The site on this target, an IrrE N-terminal-like domain-containing protein, mixes acidic side chains with tyrosines and small nonpolar groups, spread over helices and a loop. A binder must cover the nonpolar surface while finding partners for the charged and polar groups it takes away from water. The binder here is a nanobody, and residues are numbered sequentially along each chain, not by an antibody scheme.

Target sequence: MNEYLKAVLNWGFEQGVGYQLCYRLSPVTPSGSNPKSKTVVINMNWHDPAQLPYQAAHEIGHVLNQDSGSLYMFTPSKVRYEGEANKRAIDILVPIYFEDVYPEDANIQEFLDSFHIPEKMRDWATDSIRKYYA

Starting nanobody: DVQLVESGGGVVQPGGSLRLSCVASGYTVSERTTGWYRQAPGKEREKVAHILKYGGTSYADSAKGRFTISRDESKNTVYLQMNSLRPEDTAAYYCRANDRKLDISYWGQGTLVTVSS

Backbone model:
Amino acid sequence: MNEYLKAVLNWGFEQGVGYQLCYRLSPVTPSGSNPKSKTVVINMNWHDPAQLPYQAAHEIGHVLNQDSGSLYMFTPSKVRYEGEANKRAIDILVPIYFEDVYPEDANIQEFLDSFHIPEKMRDWATDSIRKYYA
Amino acid sequence: DVQLVESGGGVVQPGGSLRLSCVASGYTVSERTTGWYRQAPGKEREKVAHILKYGGTSYADSAKGRFTISRDESKNTVYLQMNSLRPEDTAAYYCRANDRKLDISYWGQGTLVTVSS
């Protein structure tokens, strides 16, 4: 198992979020979460293994944000919930990735590339890294 | 006490290869960011490559595509594989381990790399 994936799942477990590793899903089936049961399901057969730590952190974000599919009809759009989960995922990954890295050696592009984080998240990642070193 | 001992330096022709070793004691190489810096005569010490606690790697632009950092936890050793060496890679190479909680770094004694025809 990817060491960053282990670190993210351990962090989530410390927050009360359980996980299941699934090896039989299709390579294109996204990982998922159930906020009511506080559980995430990680597709270990995902076609982009480098992205798994970001997927896990994203699903943990849904649990911690208490996102629910049944509430989408009466709350902000699904896009807002996914956006907030993406932001939470970066906030989880930043302390894990930069734990023993001095600020002068921190490289945002290498962070984004390590987990295949989309470029649209660069501004949030920049802010998260700044807060981490503050 | 943390100690870092470098080896593997030497004289090599342009285009050649060397593998540097940094044997660590006093910590496990998966516990800290460990990496390589170099200093050429008359120049400031510069980053070459780091391997982070959870295995992520980082390279200076001058090293990308030619150098590979790795570690072997069973030998408590961090390696720098240097390929396609150029005369401008001539420098003393130092191993560094970070301890951000104590705001210190541990340095090895250095190993000399000379690239000349």

All structures, and all judgments of whether a mutation strengthens, weakens or preserves binding, are computed rather than measured. Each trial is made on, and compared with, the parent sequence, meaning the best design so far. Mutations always refer to the nanobody.

## Trial 1: S58A

In CDR2, S58 hydrogen-bonds to the target's E110. Per the model, S58A moves binding downward. Alanine still rests against E110 but cannot make the hydrogen bond. The binder's Y59 also loses its backbone bond to E110, and its H50 loses contact with target D105, although its K47 gains a salt bridge there. The serine hydroxyl probably helps hold this edge in place.

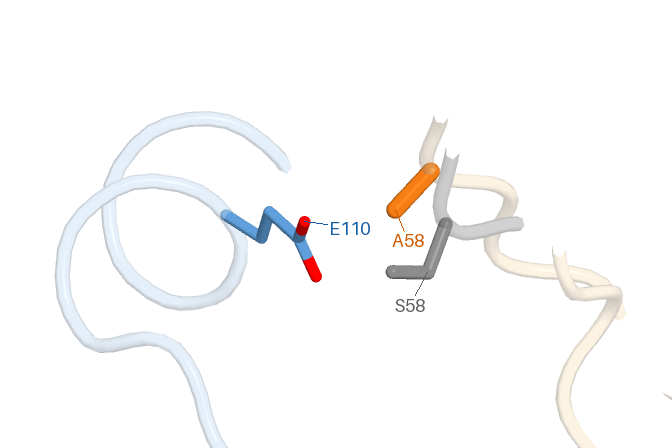
S58A beside target E110, with the old side chain in gray, the new one in orange and target residues in blue. Throughout, dashed lines are the polar contacts of just the one model drawn; some don't hold up in repeat predictions, and the text doesn't count them.

## Trial 2: H50R

H50, also in CDR2, packs against the target's D105. H50R is predicted to harm binding. The model cannot place the variant reliably. A positive charge might seem suited to an aspartate, but the binder's Y37 and R96 already engage D105, and a long arginine may crowd them.

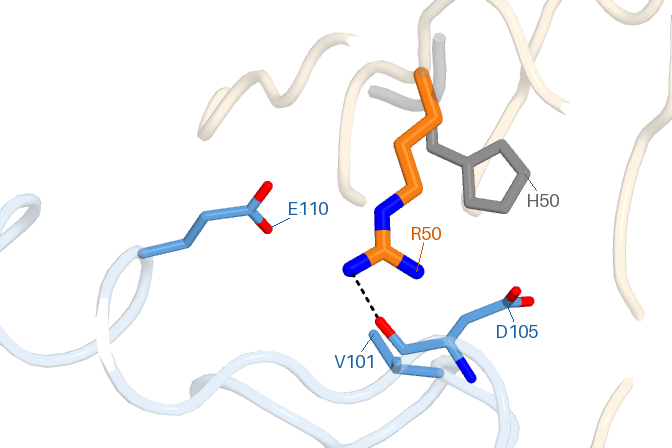
H50R with target V101, D105 and E110.

## Trial 3: Y54D and I104L

Y54 in CDR2 lies against the target's E3, Y4, A7 and I96, while I104 in CDR3 makes a backbone hydrogen bond to target Y102. According to the prediction, Y54D with I104L makes the binder far worse at holding the target. No dependable pose emerges. Replacing an aromatic ring with a negative charge near E3 is the more obvious suspect, but the two effects cannot be separated.

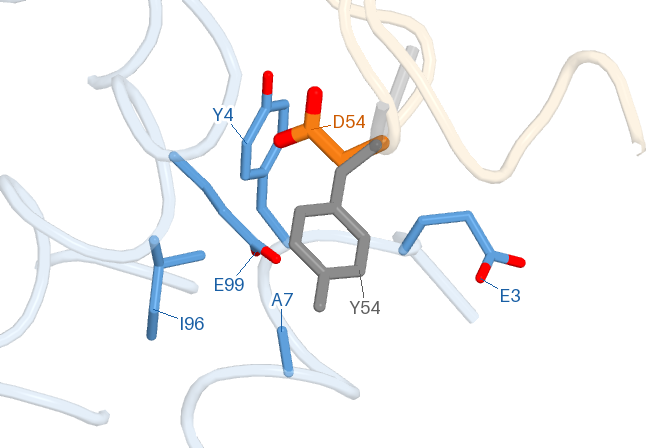
Y54D laid onto the parent's pose, with target E3, Y4, A7, I96 and E99.

## Trial 4: G55T

G55 in CDR2 only grazes the target's Y4. With G55T, the modelled binder appears to bind less tightly. Threonine grazes Y4 too, so the contacts do not explain the loss. The loop may need a backbone shape that glycine adopts more easily.

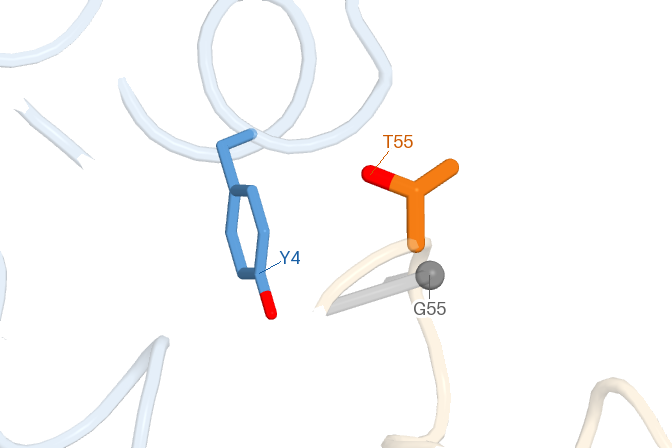
G55T beside target Y4.

## Trial 5: K53Y

K53 in CDR2 forms a salt bridge with the target's E99. K53Y is predicted to be highly detrimental to binding. The variant's position on the target becomes uncertain. Tyrosine removes the positive charge and puts a bulky ring by an acidic loop, and either could be responsible.

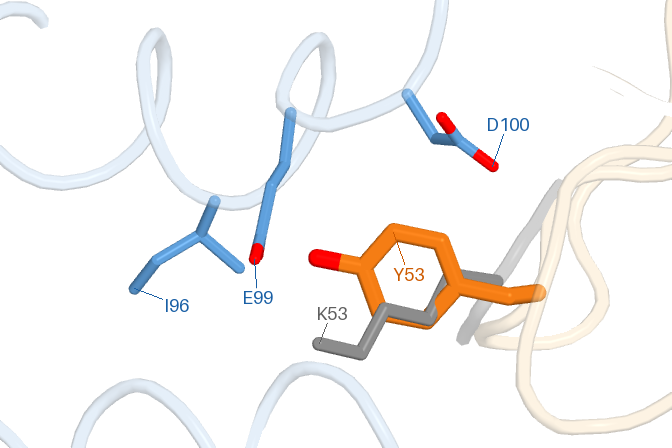
K53Y with target I96, E99 and D100.

## Trial 6: L102R and I104T

In CDR3, the binder's L102 has no lasting contact with the target, and its I104 bonds through the backbone to target Y102. Per the model, L102R with I104T moves binding upward. The contacts offer no explanation, since R102 likewise has no stable partner and T104 keeps the same backbone bond. Added positive charge near an acidic surface might help, as might a more polar loop, but neither mutation can be credited alone. Both enter the parent sequence.

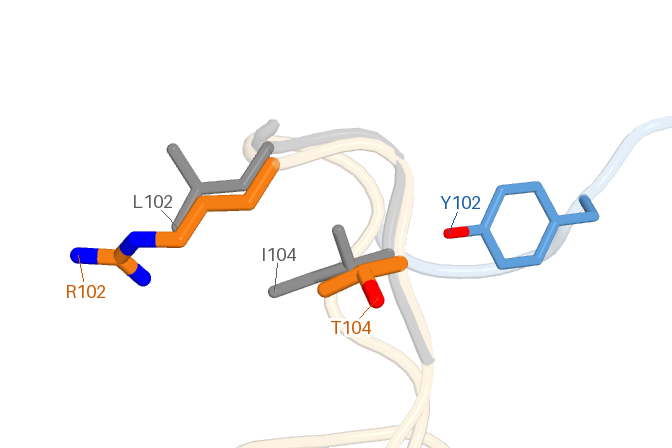
L102R and I104T with target Y102.

## Trial 7: D99I

The binder's D99, in CDR3, makes a backbone hydrogen bond to the target's Y102. The computed effect of D99I on binding is severely harmful. No reliable complex is obtained. Isoleucine has the same backbone groups, so the aspartate side chain may be supporting the loop shape that presents them.

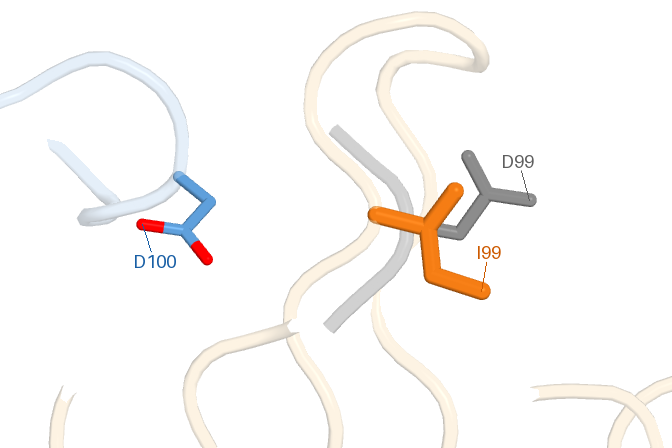
D99I in the binder, near target D100.

## Trial 8: G56V

G56 in CDR2 makes a backbone hydrogen bond to the target's Y4. According to the prediction, G56V makes the binder better at holding the target. Valine packs against target Y4 and Y97 in place of that bond, and the binder's K47 comes to rest on target D105. Binder Y54 loses contact with target A7 and I96, and binder K53 no longer packs against target E99. Nonpolar contact with the tyrosine rings probably outweighs these losses. V56 joins the parent sequence.

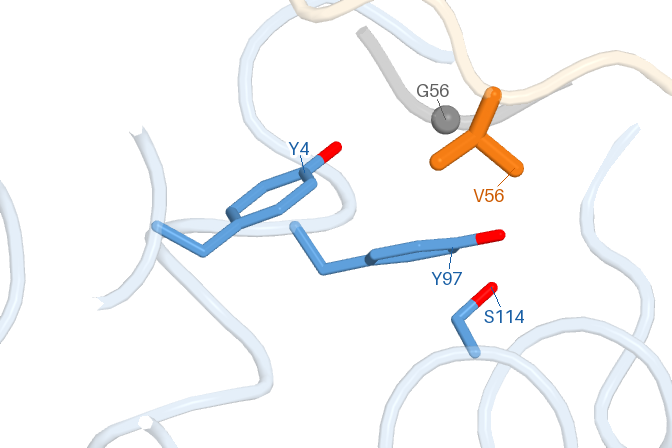
G56V with target Y4, Y97 and S114.

## Trial 9: T33R

T33 in CDR1 packs against the target's D100 and hydrogen-bonds with it, using the backbones of both residues. With T33R, the modelled binder appears to bind far less tightly. Its pose is no longer well defined. Despite the complementary charge, arginine is probably too large for so close a fit.

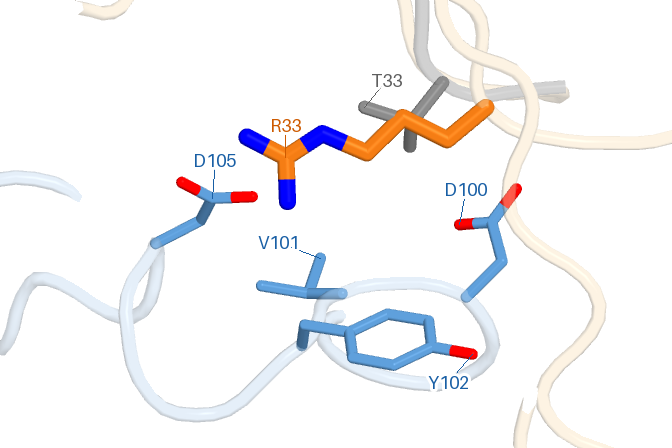
T33R with target D100, V101, Y102 and D105.

## Trial 10: Y54S and N98S

Binder Y54 now packs on the target's E3 and Y4. N98 in CDR3 hydrogen-bonds to the backbone of target D100 and packs on target Y102. Y54S with N98S is predicted to be strongly detrimental to binding. The model finds no convincing placement. Both side chains shrink, plausibly weakening separate parts of the interface, and this trial alone cannot divide the blame.

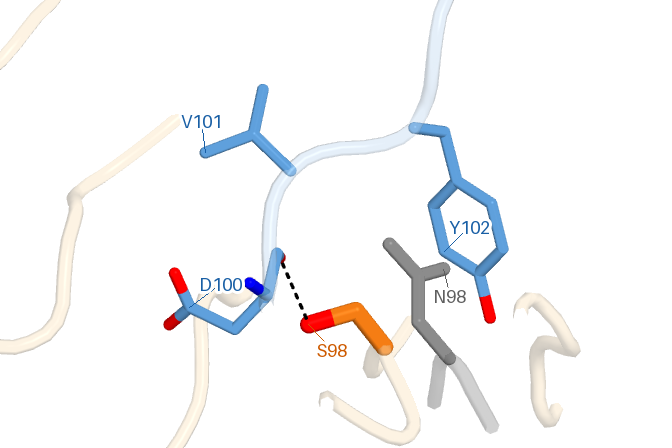
N98S with target D100, V101 and Y102.

## Trial 11: N98S

Here N98S is made alone, altering the same contacts with target D100 and Y102 while binder Y54 stays. Per the model, binding moves downward, though less than with the pair. Serine still packs on Y102 but loses the bond to the D100 backbone. The binder's T33 also loses its hydrogen bonds to D100, and the binder's D99 comes close to that like charge. Asparagine seems to organize this network, and the larger drop in trial 10 suggests that Y54S carries a cost of its own.

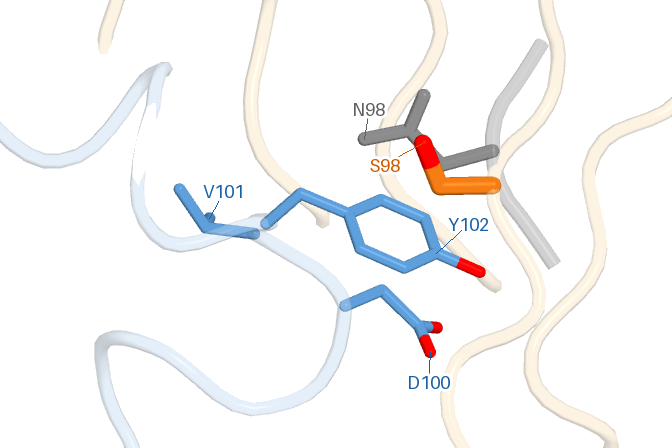
N98S as a single mutation, with target D100, V101 and Y102.

## Trial 12: L52G

L52 in CDR2 packs against the target's Y97 and V101. L52G is computed to do great harm to binding. The variant has no trustworthy pose. Removing the side chain probably leaves a gap over this patch and may loosen the loop.

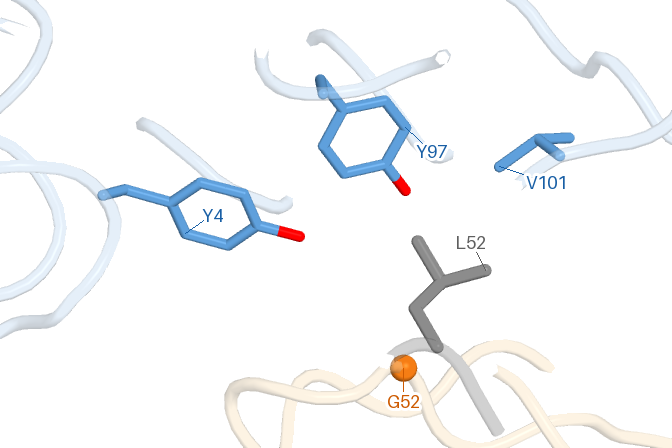
L52G with target Y4, Y97 and V101.

## Trial 13: L52Q

L52Q replaces the same leucine, lying against target Y97 and V101, with a polar residue. According to the prediction, it makes the binder better at holding the target. Glutamine preserves the packing and adds a hydrogen bond to the backbone of Y97. Together with the glycine result, this suggests that the space needs filling and that a well-placed amide is a bonus. Q52 passes into the parent sequence.

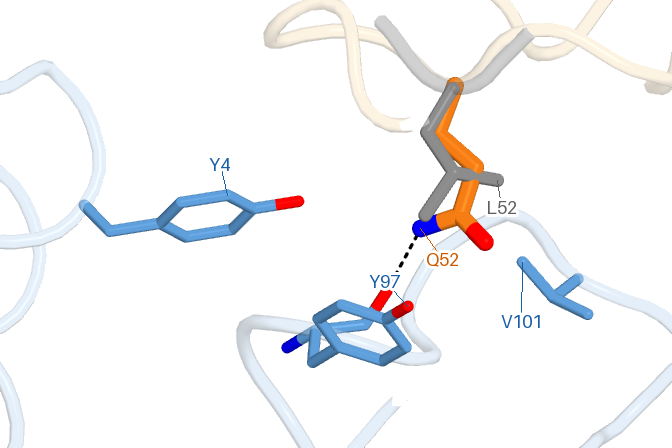
L52Q with target Y4, Y97 and V101.

## Trial 14: D103N

D103 in CDR3 makes only glancing contact with the target's Y102. With D103N, the modelled binder appears to bind about as tightly. Asparagine is equally peripheral, so the charge here seems to matter little. The parent sequence keeps D103.

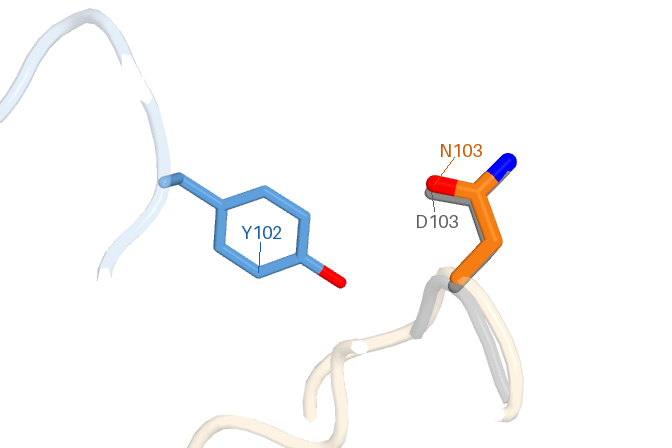
D103N beside target Y102.

## Trial 15: S58E

Binder S58 still hydrogen-bonds to the target's E110. S58E is predicted to be very detrimental to binding. The complex cannot be modelled with confidence. Glutamate would bring a longer, negatively charged side chain up to E110, probably causing repulsion. Like alanine, it lacks the hydroxyl that can donate a hydrogen bond to that carboxylate.

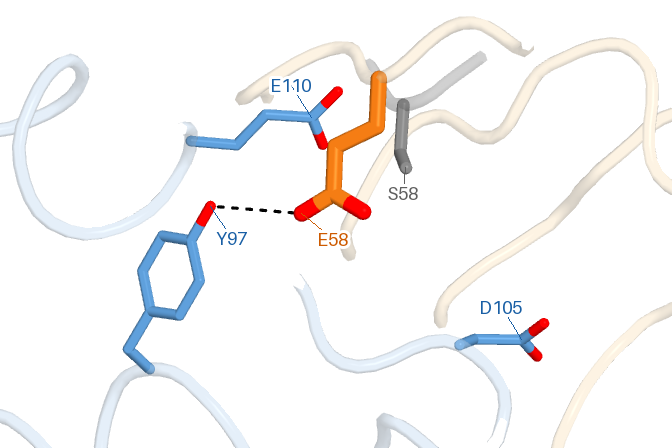
S58E with target Y97, D105 and E110.

## What the target asks of a binder

The best design is the one from trial 13, carrying L52Q, G56V, L102R and I104T. It is predicted to bind far better than the starting nanobody, and its interface is modelled with confidence.

Final nanobody: DVQLVESGGGVVQPGGSLRLSCVASGYTVSERTTGWYRQAPGKEREKVAHIQKYGVTSYADSAKGRFTISRDESKNTVYLQMNSLRPEDTAAYYCRANDRKRDTSYWGQGTLVTVSS

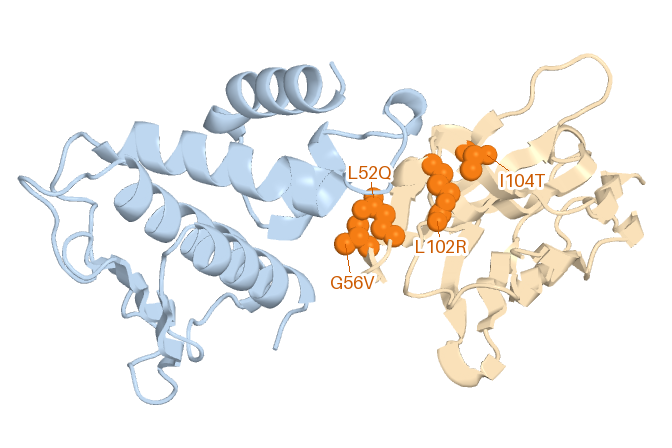
The final complex, with the target in pale blue, the binder in pale orange and the side chains that differ from the start as orange spheres.

At the target's E99–Y102 loop, the predictions favor precise polar contacts from the binder: a small threonine at 33, asparagine at 98 and a positive lysine at 53, with aspartate retained at 99. The binder's R100 lies along this loop and reaches target Y132 and Y133, while its Y37 and R96 bond to target D105. These three look important in the model but were never mutated.

Over the target's Y4, Y97 and V101, the predictions favor filled space, with valine at binder position 56 and glutamine at 52, which both packs and hydrogen-bonds. They support keeping the binder's Y54, though it was changed only in pairs, along with G55 and a small hydrogen-bond donor at 58 facing target E110. Binder R102 and T104 are favored as a pair, and position 103 accepts aspartate or asparagine.

The predictions disfavor stripping away packing side chains, losing the salt bridge to target E99 and placing a negative charge against target E110. They also disfavor arginine at binder positions 33 and 50: even on an acidic surface, a positive charge seems to need room to fit.